Client: The target is a bacterial HTH gntR-type domain-containing protein.

Target sequence: MHPMKDVRELQMTRHAIKERSIMTTPPTSAAGGSPRTNASSSTPVSTASASAGDTSTARVDVAEWLAQAIFENRYPPGSLIPRELDLCDQHAQSRATVRTAIQSLVNAGILTRTTGQGTRVNPLSEWHLLDPRVTGWMTRYAMPHPQLARDIYAFRISIEPFVAALAATEATAQDLSAIEQAYDGMAAAVHGGSAMEEFDRADIAFHDAIFAATHNVIWAQLGHVLKPSISLLVATSNHNASELGDSLGRHRAVMEAIRLRQPDAAHAATLHVLDRTGQDLGLAMPAASEGSHPAGRAQEPLELLRRFGQLPSLSAPLSSE

Starting minibinder sequence: SDDEEMEELAKFVVEEIVEDLKEGDLDFAEEVGKVFAKYAKTKKQKEMVVSALVQAVLKYLSQ

Computed backbone of the complex, before any changes:
């Protein structure tokens, strides 16, 4: 059985239909180039941490050290990282371990190896911003460049209002309770005069609960992509209590729209939250001055993505043999 | 059901879905995604499929 042949058969069918419609552009095969050699990219099993055990998250990991250095701009785009031998000496690690660590950043689009030369940090445009490792590093080490914040904000504008609208349709009573609990946490932080960190945790929990309320494996995975953006907002939107009160009101409008099963209202309320987020970050919504927003052009493609998340092969918890 | 085969297929599917969306061929994009998802057997392969389908739609929207 050949999965690639099945996809090619679908392409041929589409091509035949397009020929009947008098084609204007020939198709271009984008696949078929030899991808980079079969990088044995999967981390080999050997997580045998012979190194003195540590229960802390400070486990010395060359990949984590490199990611931190790169995100902290010690090795800016275009620069070379230390050679493999130097990293081996610095971290007291084998060449195989160091090579595997470098490969993980290569697979994330952050590094490029040149045969017999050095390893160079790629331009930001090549970084795989949706890779869970990259979003995890962004959460831990902060974004290296304002351009990434702008790009992530643009994705949030396209996605989160649609997710809230889905949650308004799909939420169970348990989901509604989880959303309300997170909102209550935000309200308690505002009224109790608590540290901003408590409000931030509840805010993150509120957004996570809405993604989960879609009951869609694709939207659940996207929640990890959006956590760095939420954390960035937290770092830049220090508000006095009255500003948090306004933020609380905007979040309440989202929750109420979802509870009342009003997808259009949930969508609009979420756009209002994100518009203020953009103002706090010094970013403008892409279409705000034109009186339009990306939701209109995004709705059909995002609906397609919702349907993909309902596919049995992806959503089934356990397949029987 | 080799992970390398799935990675190669994922790249091909991303480009195909982006093209289908540009052409307004939502039905073909849906069918390509269904065929791709059918071959995911392991948890890792399902994660690859999910990542690729998300990437394709977001890539289209970013243009």
């Amino acid at each position: 059985m050949h999965p690639m042949k099945d996809v090619r058969e679908l392409q041929m069918t589409r091509h035949a239909i397009k020929e009947r419609s008098i084609m204007t552009t020939p198709p271009t095969s984008a696949a078929g180039g030899s991808p980079r050699t079969n990088a044995s990219s999967s981390t080999p099993v050997s997580t045998a941490s012979a190194s003195a055990g540590d229960t802390s998250t400070a486990r010395v990991d060359v990949a984590e050290w490199l990611a931190q250095a790169i995100f902290e701009n010690r090795y800016p785009p275009g620069s070379l990282i230390p050679r493999e031998l130097d990293l081996c000496d610095q971290h007291a690690q084998s060449r195989a371990t160091v090579r595997t660590a470098i490969q993980s950043l290569v697979n994330a689009g952050i590094l490029t190896r040149t045969t017999g030369q050095g390893t160079r940090v790629n331009p930001l445009s090549e970084w795989h911003l949706l890779d869970p490792r990259v979003t995890g590093w962004m959460t831990r080490y902060a974004m290296p460049h304002p351009q990434l914040a702008r790009d992530i904000y643009a994705f949030r504008i396209s996605i989160e209002p649609f997710v809230a609208a889905l949650a308004a349709t799909e939420a169970t009573a348990q989901d509604l309770s989880a959303i309300e609990q997170a909102y209550d946490g935000m309200a308690a932080a505002v009224h109790g005069g608590s540290a901003m960190e408590e409000f931030d945790r509840a805010d993150i929990a509120f957004h996570d609960a809405i993604f989960a309320a879609t009951h869609n494996v694709i939207w659940a995975q996207l929640g990890h992509v959006l956590k760095p953006s939420i954390s960035l907002l937290v770092a830049t939107s220090n508000h006095n209590a009255s500003e948090l009160g306004d933020s609380l009101g905007r979040h309440r409008a989202v929750m109420e729209a979802i509870r009342l099963r009003q997808p259009d209202a949930a969508h609009a309320a979420t756009l209002h939250v994100l518009d203020r987020t953009g103002q706090d970050l010094g970013l403008a919504m892409p279409a705000a001055s034109e009186g339009s927003h990306p939701a209109g052009r995004a709705q059909e493609p995002l609906e397609l993505l919702r349907r993909f998340g309902q596919l049995p092969s992806l959503s089934a918890p356990l397949s029987s043999e | 059901s080799d992970d390398e085969e799935m990675e190669e297929l994922a790249k091909f599917v991303v480009e195909e879905i982006v093209e289908d969306l540009k052409e307004g061929d939502l039905d073909f994009a849906e069918e390509v995604g269904k065929v791709f998802a059918k071959y995911a057997k392991t948890k890792k392969q399902k994660e690859m499929v999910v990542s690729a389908l998300v990437q394709a739609v977001l890539k289209y929207l970013s243009q």

Consultant: All structures and effects on binding here are computed, and none has been measured.

Client: In the first trial, is V35K worth keeping for binding?

Consultant: Yes, predicted binding improves, so this design becomes the parent. Val35, in the binder's second helix, rests against target Asp6 and Leu10. Lysine has no steady partner here, and binder Tyr39 also loses touch with target Met1, so the contacts don't explain the gain.

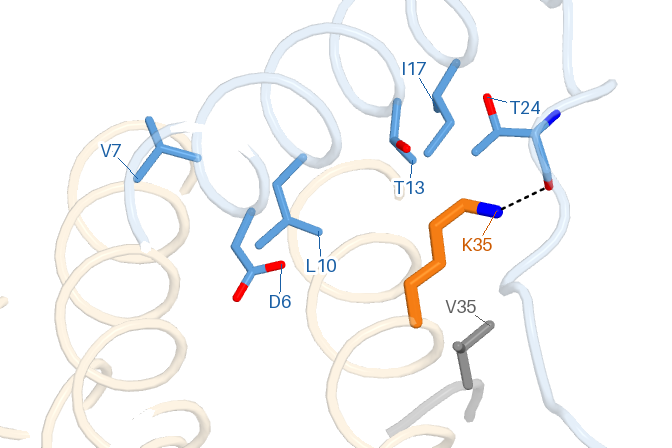
V35K near target Asp6 and Leu10, with the old side chain gray, the new one orange and target residues blue. Only one of the repeated predictions is pictured each time, with dashes for its possible hydrogen bonds; the description keeps to bonds found in a majority of the models.

Client: What's the binding outcome of L21F with A37G?

Consultant: A predicted reduction, so the parent stays. In the binder's first helix, Leu21 only grazes target Leu304, whereas phenylalanine lies against both it and Pro301. In the second, Ala37 meets target Leu314; glycine gives that up, making a backbone hydrogen bond to target Ser313, and the binder shifts. Losing a methyl group and loosening the helix could outweigh the ring's contacts, but the changes aren't tested separately.

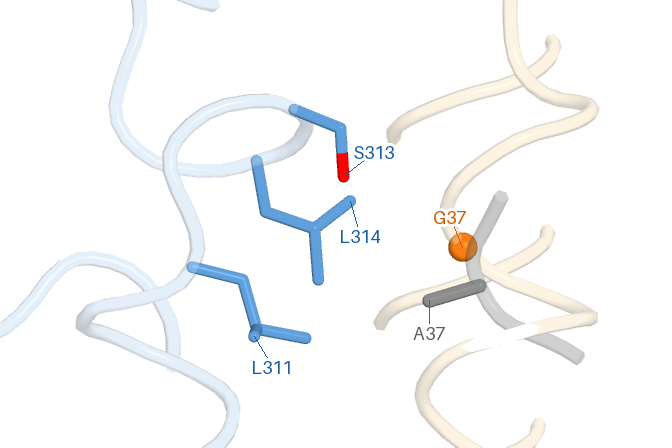
A37G with target Leu311, Ser313 and Leu314.

Client: Characterise the binding outcome of K11E with L58I.

Consultant: Impaired binding is predicted, and neither is kept. Binder position 11, in the first helix, has no steady target contact with either charge. At 58, in the third, isoleucine meets target Leu130 and Phe155 just as leucine does. However, the binder moves, and its Asp20 and Glu23 lose their salt bridges to target Arg14. That may outweigh new contacts by binder Glu16 and Leu21, though either change could be responsible.

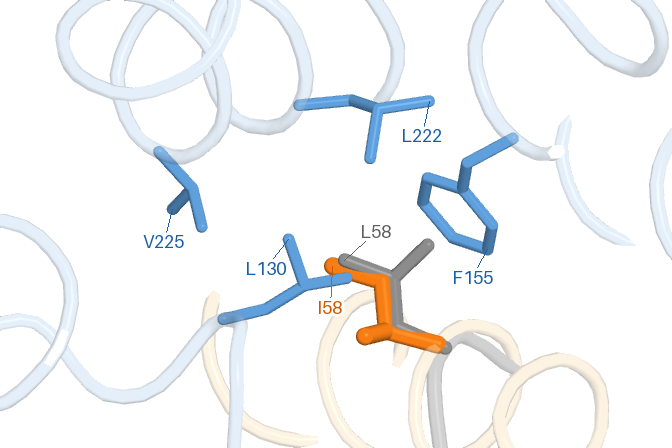
L58I with target Leu130 and Phe155, the old binder overlaid on the new pose.

Client: Does L21R with Q55F weaken the interaction?

Consultant: Yes, the predicted interaction is far weaker, and both are dropped. Binder Leu21 brushes target Leu304, and Gln55, in the third helix, brushes target Leu130. The variant cannot be placed reliably, so its contacts are unknown. A charge beside a hydrophobic patch or a bulky ring with too little room might be the cause.

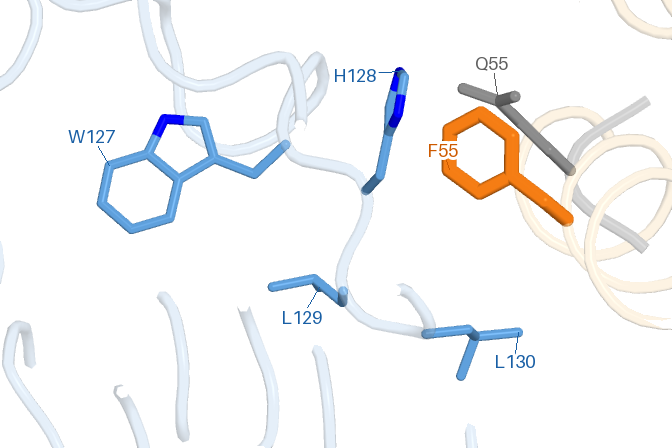
Q55F with target Trp127, His128, Leu129 and Leu130.

Client: Is Y60D bad news for binding?

Consultant: Yes, the prediction is worse, so tyrosine stays. Near the end of the binder's third helix, Tyr60 lies against target Arg297 and Pro301. Aspartate loses the arginine and scarcely reaches the proline. A short, charged side chain probably cannot replace the ring's broad surface, even with binder Phe12 and Glu16 gaining contacts elsewhere.

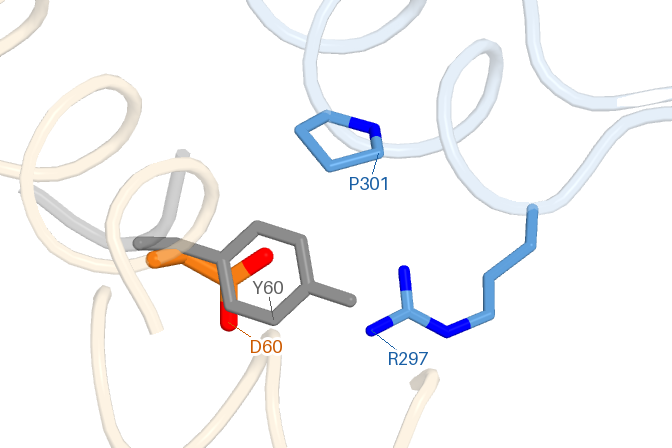
Y60D with target Arg297 and Pro301.

Client: Does L9M with L61F improve affinity?

Consultant: No, predicted affinity drops, and the parent is retained. Leu9, in the binder's first helix, has no steady partner, while methionine reaches target Pro3 and Val7. In the third helix, Leu61 touches target Ala298; phenylalanine instead meets target Phe155, Ser158, Ile159, Pro301 and Leu302. These additions don't explain the decline, and they show that touching more of the target need not make a better design.

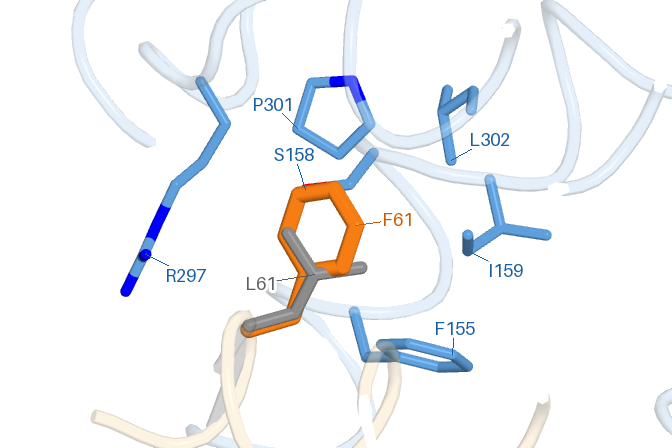
L61F with target Phe155, Ile159, Pro301 and Leu302, the old binder overlaid on the new pose.

Client: Would K43Y be worth adopting?

Consultant: No, predicted binding declines sharply. Lys43, early in the binder's third helix, makes only glancing contact with Leu318 in a target loop. With tyrosine, no dependable arrangement of the complex emerges. A rigid ring may fit poorly where a flexible, charged chain sits, but the light original contact hardly explains so large a loss.

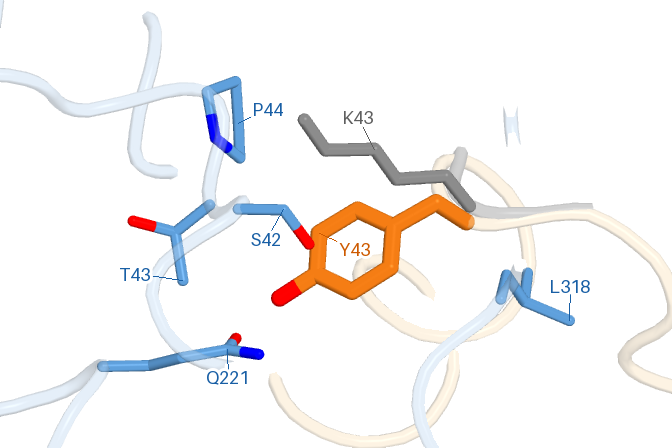
K43Y with target Gln221 and Leu318, the variant overlaid on the parent's pose.

Client: What does E7D do to binding?

Consultant: No meaningful shift is predicted, so the parent stays. Neither acid holds a steady target contact from this spot in the binder's first helix. Shortening the side chain while keeping its charge seems to matter little, although binder Val32 picks up target Leu10.

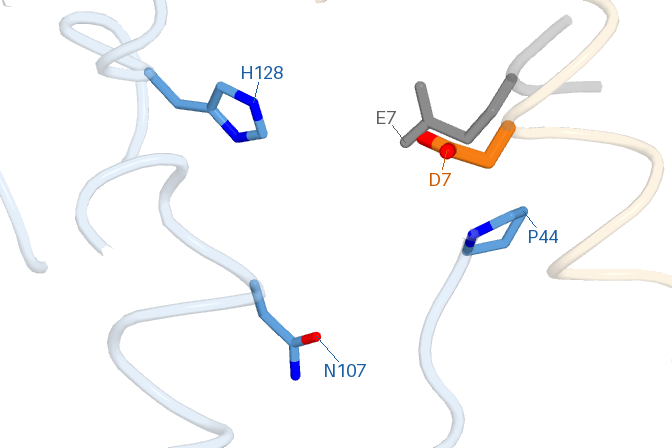
E7D with target Pro44, Asn107 and His128.

Client: How would you characterise binding with E30R?

Consultant: Severely impaired in the prediction, so glutamate stays. Glu30, in the binder's second helix, lies against target Leu304 and Arg307 and forms a salt bridge with the latter. The variant has no trustworthy placement. Reversing the charge probably turns that attraction into repulsion between arginines.

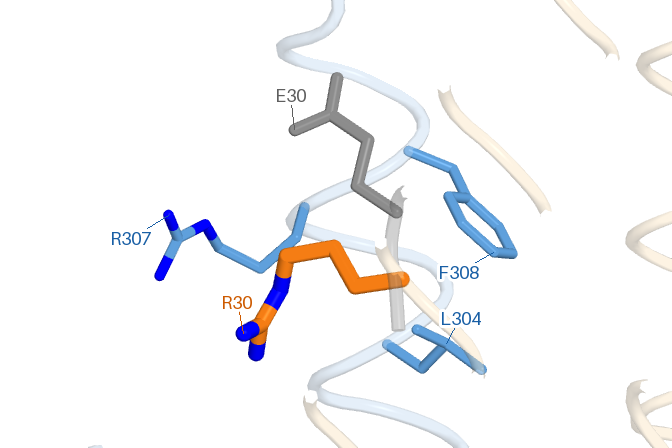
E30R with target Leu304, Arg307 and Phe308.

Client: Does Y60Q weaken the interaction?

Consultant: Yes, it greatly weakens the modelled interaction and is discarded. Glutamine gives up the tyrosine's hold on target Arg297 and only skims Pro301. The binder shifts, its Leu21 and Leu26 gaining contacts while its Glu30 leaves target Leu304. Since a neutral replacement also suffers, the missing ring is a likelier common cause than aspartate's charge.

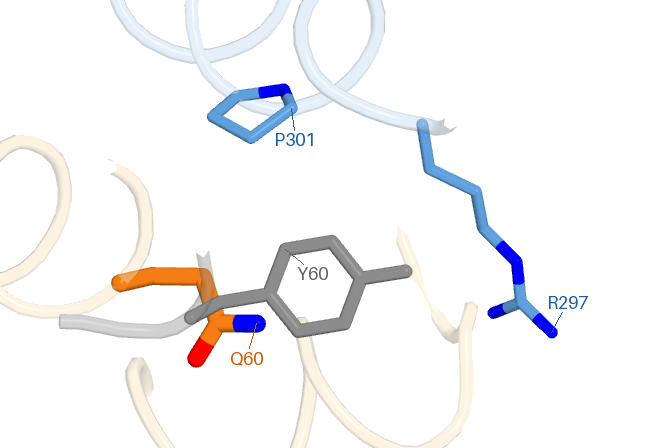
Y60Q with target Arg297 and Pro301.

Client: Is K35Q bad news for binding?

Consultant: Yes, predicted binding falls, so lysine stays. Glutamine reaches target Ile17 where lysine has no steady partner, but the binder moves and its Glu23 loses a salt bridge to target Lys18. Lysine outdoes both neutral residues tried here, so its charge may help, though no direct contact shows how.

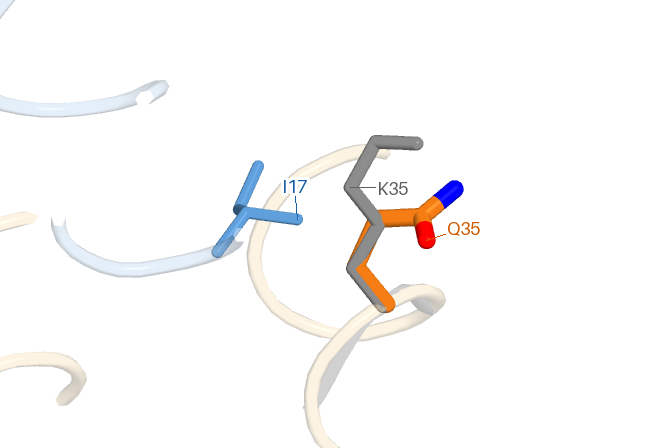
K35Q with target Ile17, the old binder overlaid on the new pose.

Client: Does G33R improve affinity?

Consultant: No, expected affinity drops steeply, and glycine is kept. Gly33, in the binder's second helix, lightly touches target Phe308 and Leu311. The arginine variant cannot be positioned with confidence. Glycine probably lets the helix approach these hydrophobic residues closely, leaving no room for a long, charged side chain.

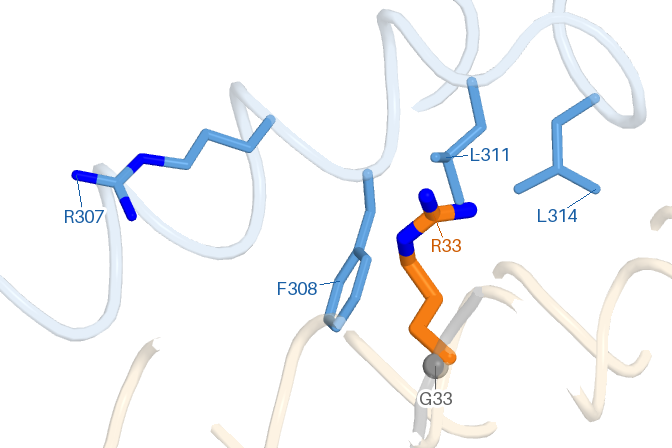
G33R with target Phe308, Leu311 and Leu314, the variant overlaid on the parent's pose.

Client: Are K38R and Y60E together worth keeping?

Consultant: No, predicted binding declines. At binder position 38, in the second helix, lysine and arginine both just graze target Ser313. Glutamate at 60 loses target Arg297 and keeps only slight contact with Pro301. The binder shifts, trading several contacts and losing the salt bridge from its Glu23 to target Arg14. The result fits the other replacements of Tyr60, although K38R may contribute.

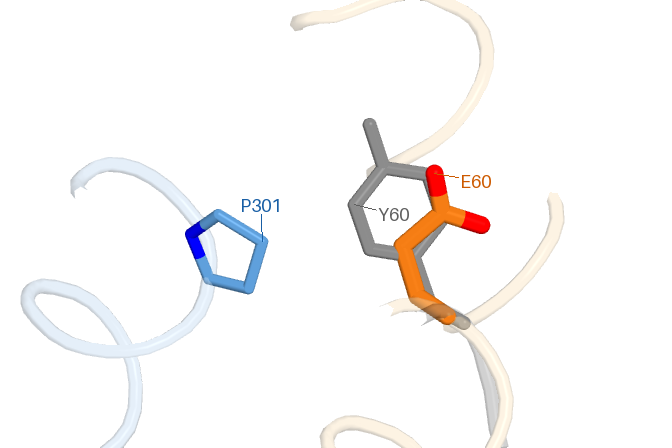
Y60E with target Pro301, the old binder overlaid on the new pose.

Client: What's the binding outcome of E5Q with E23I?

Consultant: A reduction is predicted, so neither carries forward. Both sit in the binder's first helix, where position 5 has no steady partner before or after. Glu23 forms salt bridges with target Arg14 and Lys18, which isoleucine cannot make. The binder also moves, and its Lys46 loses a hydrogen bond to the backbone of target Ala316. These lost polar contacts are a plausible cause, but neither change is isolated.

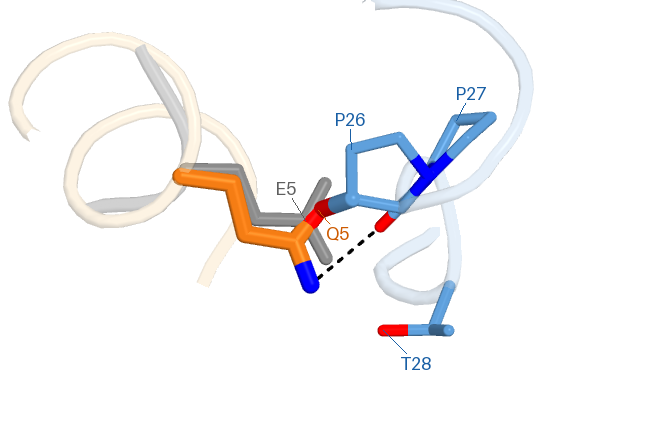
E5Q with target Pro26, Pro27 and Thr28, the old binder overlaid on the new pose.

Client: Characterise the binding outcome of L26F with K46R.

Consultant: Greatly improved binding is predicted, making this the new parent, with V35K retained. In the binder's second helix, Leu26 touches target Glu300, and phenylalanine extends that contact to Pro301. In the third, Lys46 hydrogen-bonds to the backbone of target Ser313 and Ala316 and lies against Leu314 and Leu318. Arginine keeps all this and also bonds to the Leu314 backbone. The binder shifts, and its Leu58 gains target Ile159. A ring suits a proline's surface, and arginine's broad head can serve several backbone carbonyls, so either change or both may account for the gain.

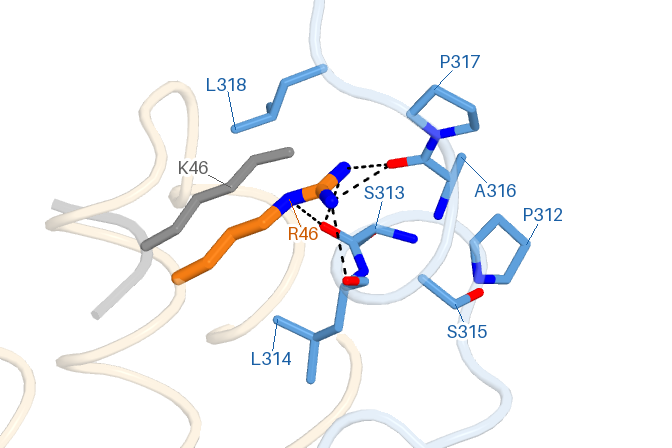
K46R with target Ser313, Leu314, Ala316 and Leu318.

Client: Does A40Y weaken the interaction?

Consultant: Yes, the predicted interaction is much weaker, so alanine stays. Ala40, in the loop between the binder's second and third helices, just brushes target Ser313. With tyrosine, the binder's position becomes uncertain. The large ring may crowd the turn or the target segment that binder Arg46 holds.

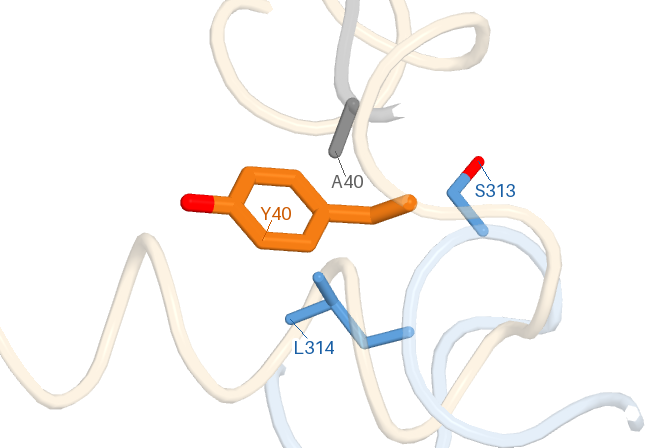
A40Y with target Ser313 and Leu314, the variant overlaid on the parent's pose.

Client: Which design is best overall?

Consultant: The one carrying L26F, V35K and K46R. It is predicted to bind far better than the starting design, with a confidently modelled interface in which its Lys35 now touches target Leu10.

Final sequence: SDDEEMEELAKFVVEEIVEDLKEGDFDFAEEVGKKFAKYAKTKKQREMVVSALVQAVLKYLSQ

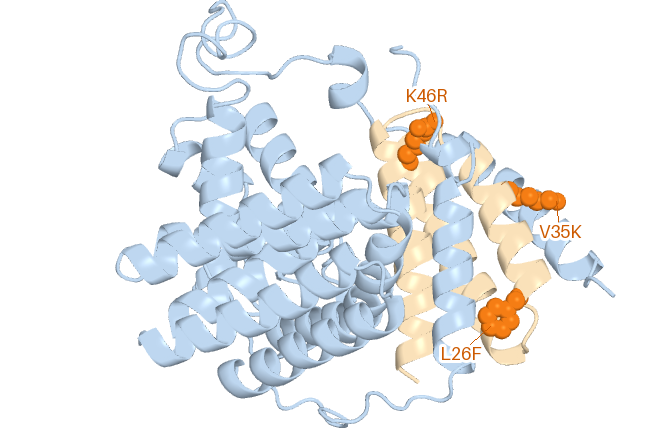
The whole final complex, with the target pale blue, the binder pale orange and side chains that differ from the start as orange spheres.

Client: What does this target want from a binder?

Consultant: The predictions favor an interface carried by the binder's second and third helices. Binder Val49, Val50, Leu53, Val54, Val57, Leu58 and Leu61 form a hydrophobic face against target residues including Leu130, Phe155, Ile218, Pro301, Leu305, Phe308 and Leu314, though most of those binder positions are never varied.

Around that face, they favor tyrosine at binder position 60 against target Pro301, glutamate at 30 opposite target Arg307, and lysine at 35. They also favor the pairing of phenylalanine at 26, beside target Pro301, with arginine at 46, bonding to the target backbone at Ser313, Leu314 and Ala316.

They disfavor a positive charge at binder position 30, small polar or acidic replacements at 60, and bulky residues in place of Gly33, Ala40 or Lys43. Keeping Glu23 and Ala37 also looks prudent, though that evidence comes from paired changes. A position that only grazes this target is not necessarily one with room to fill.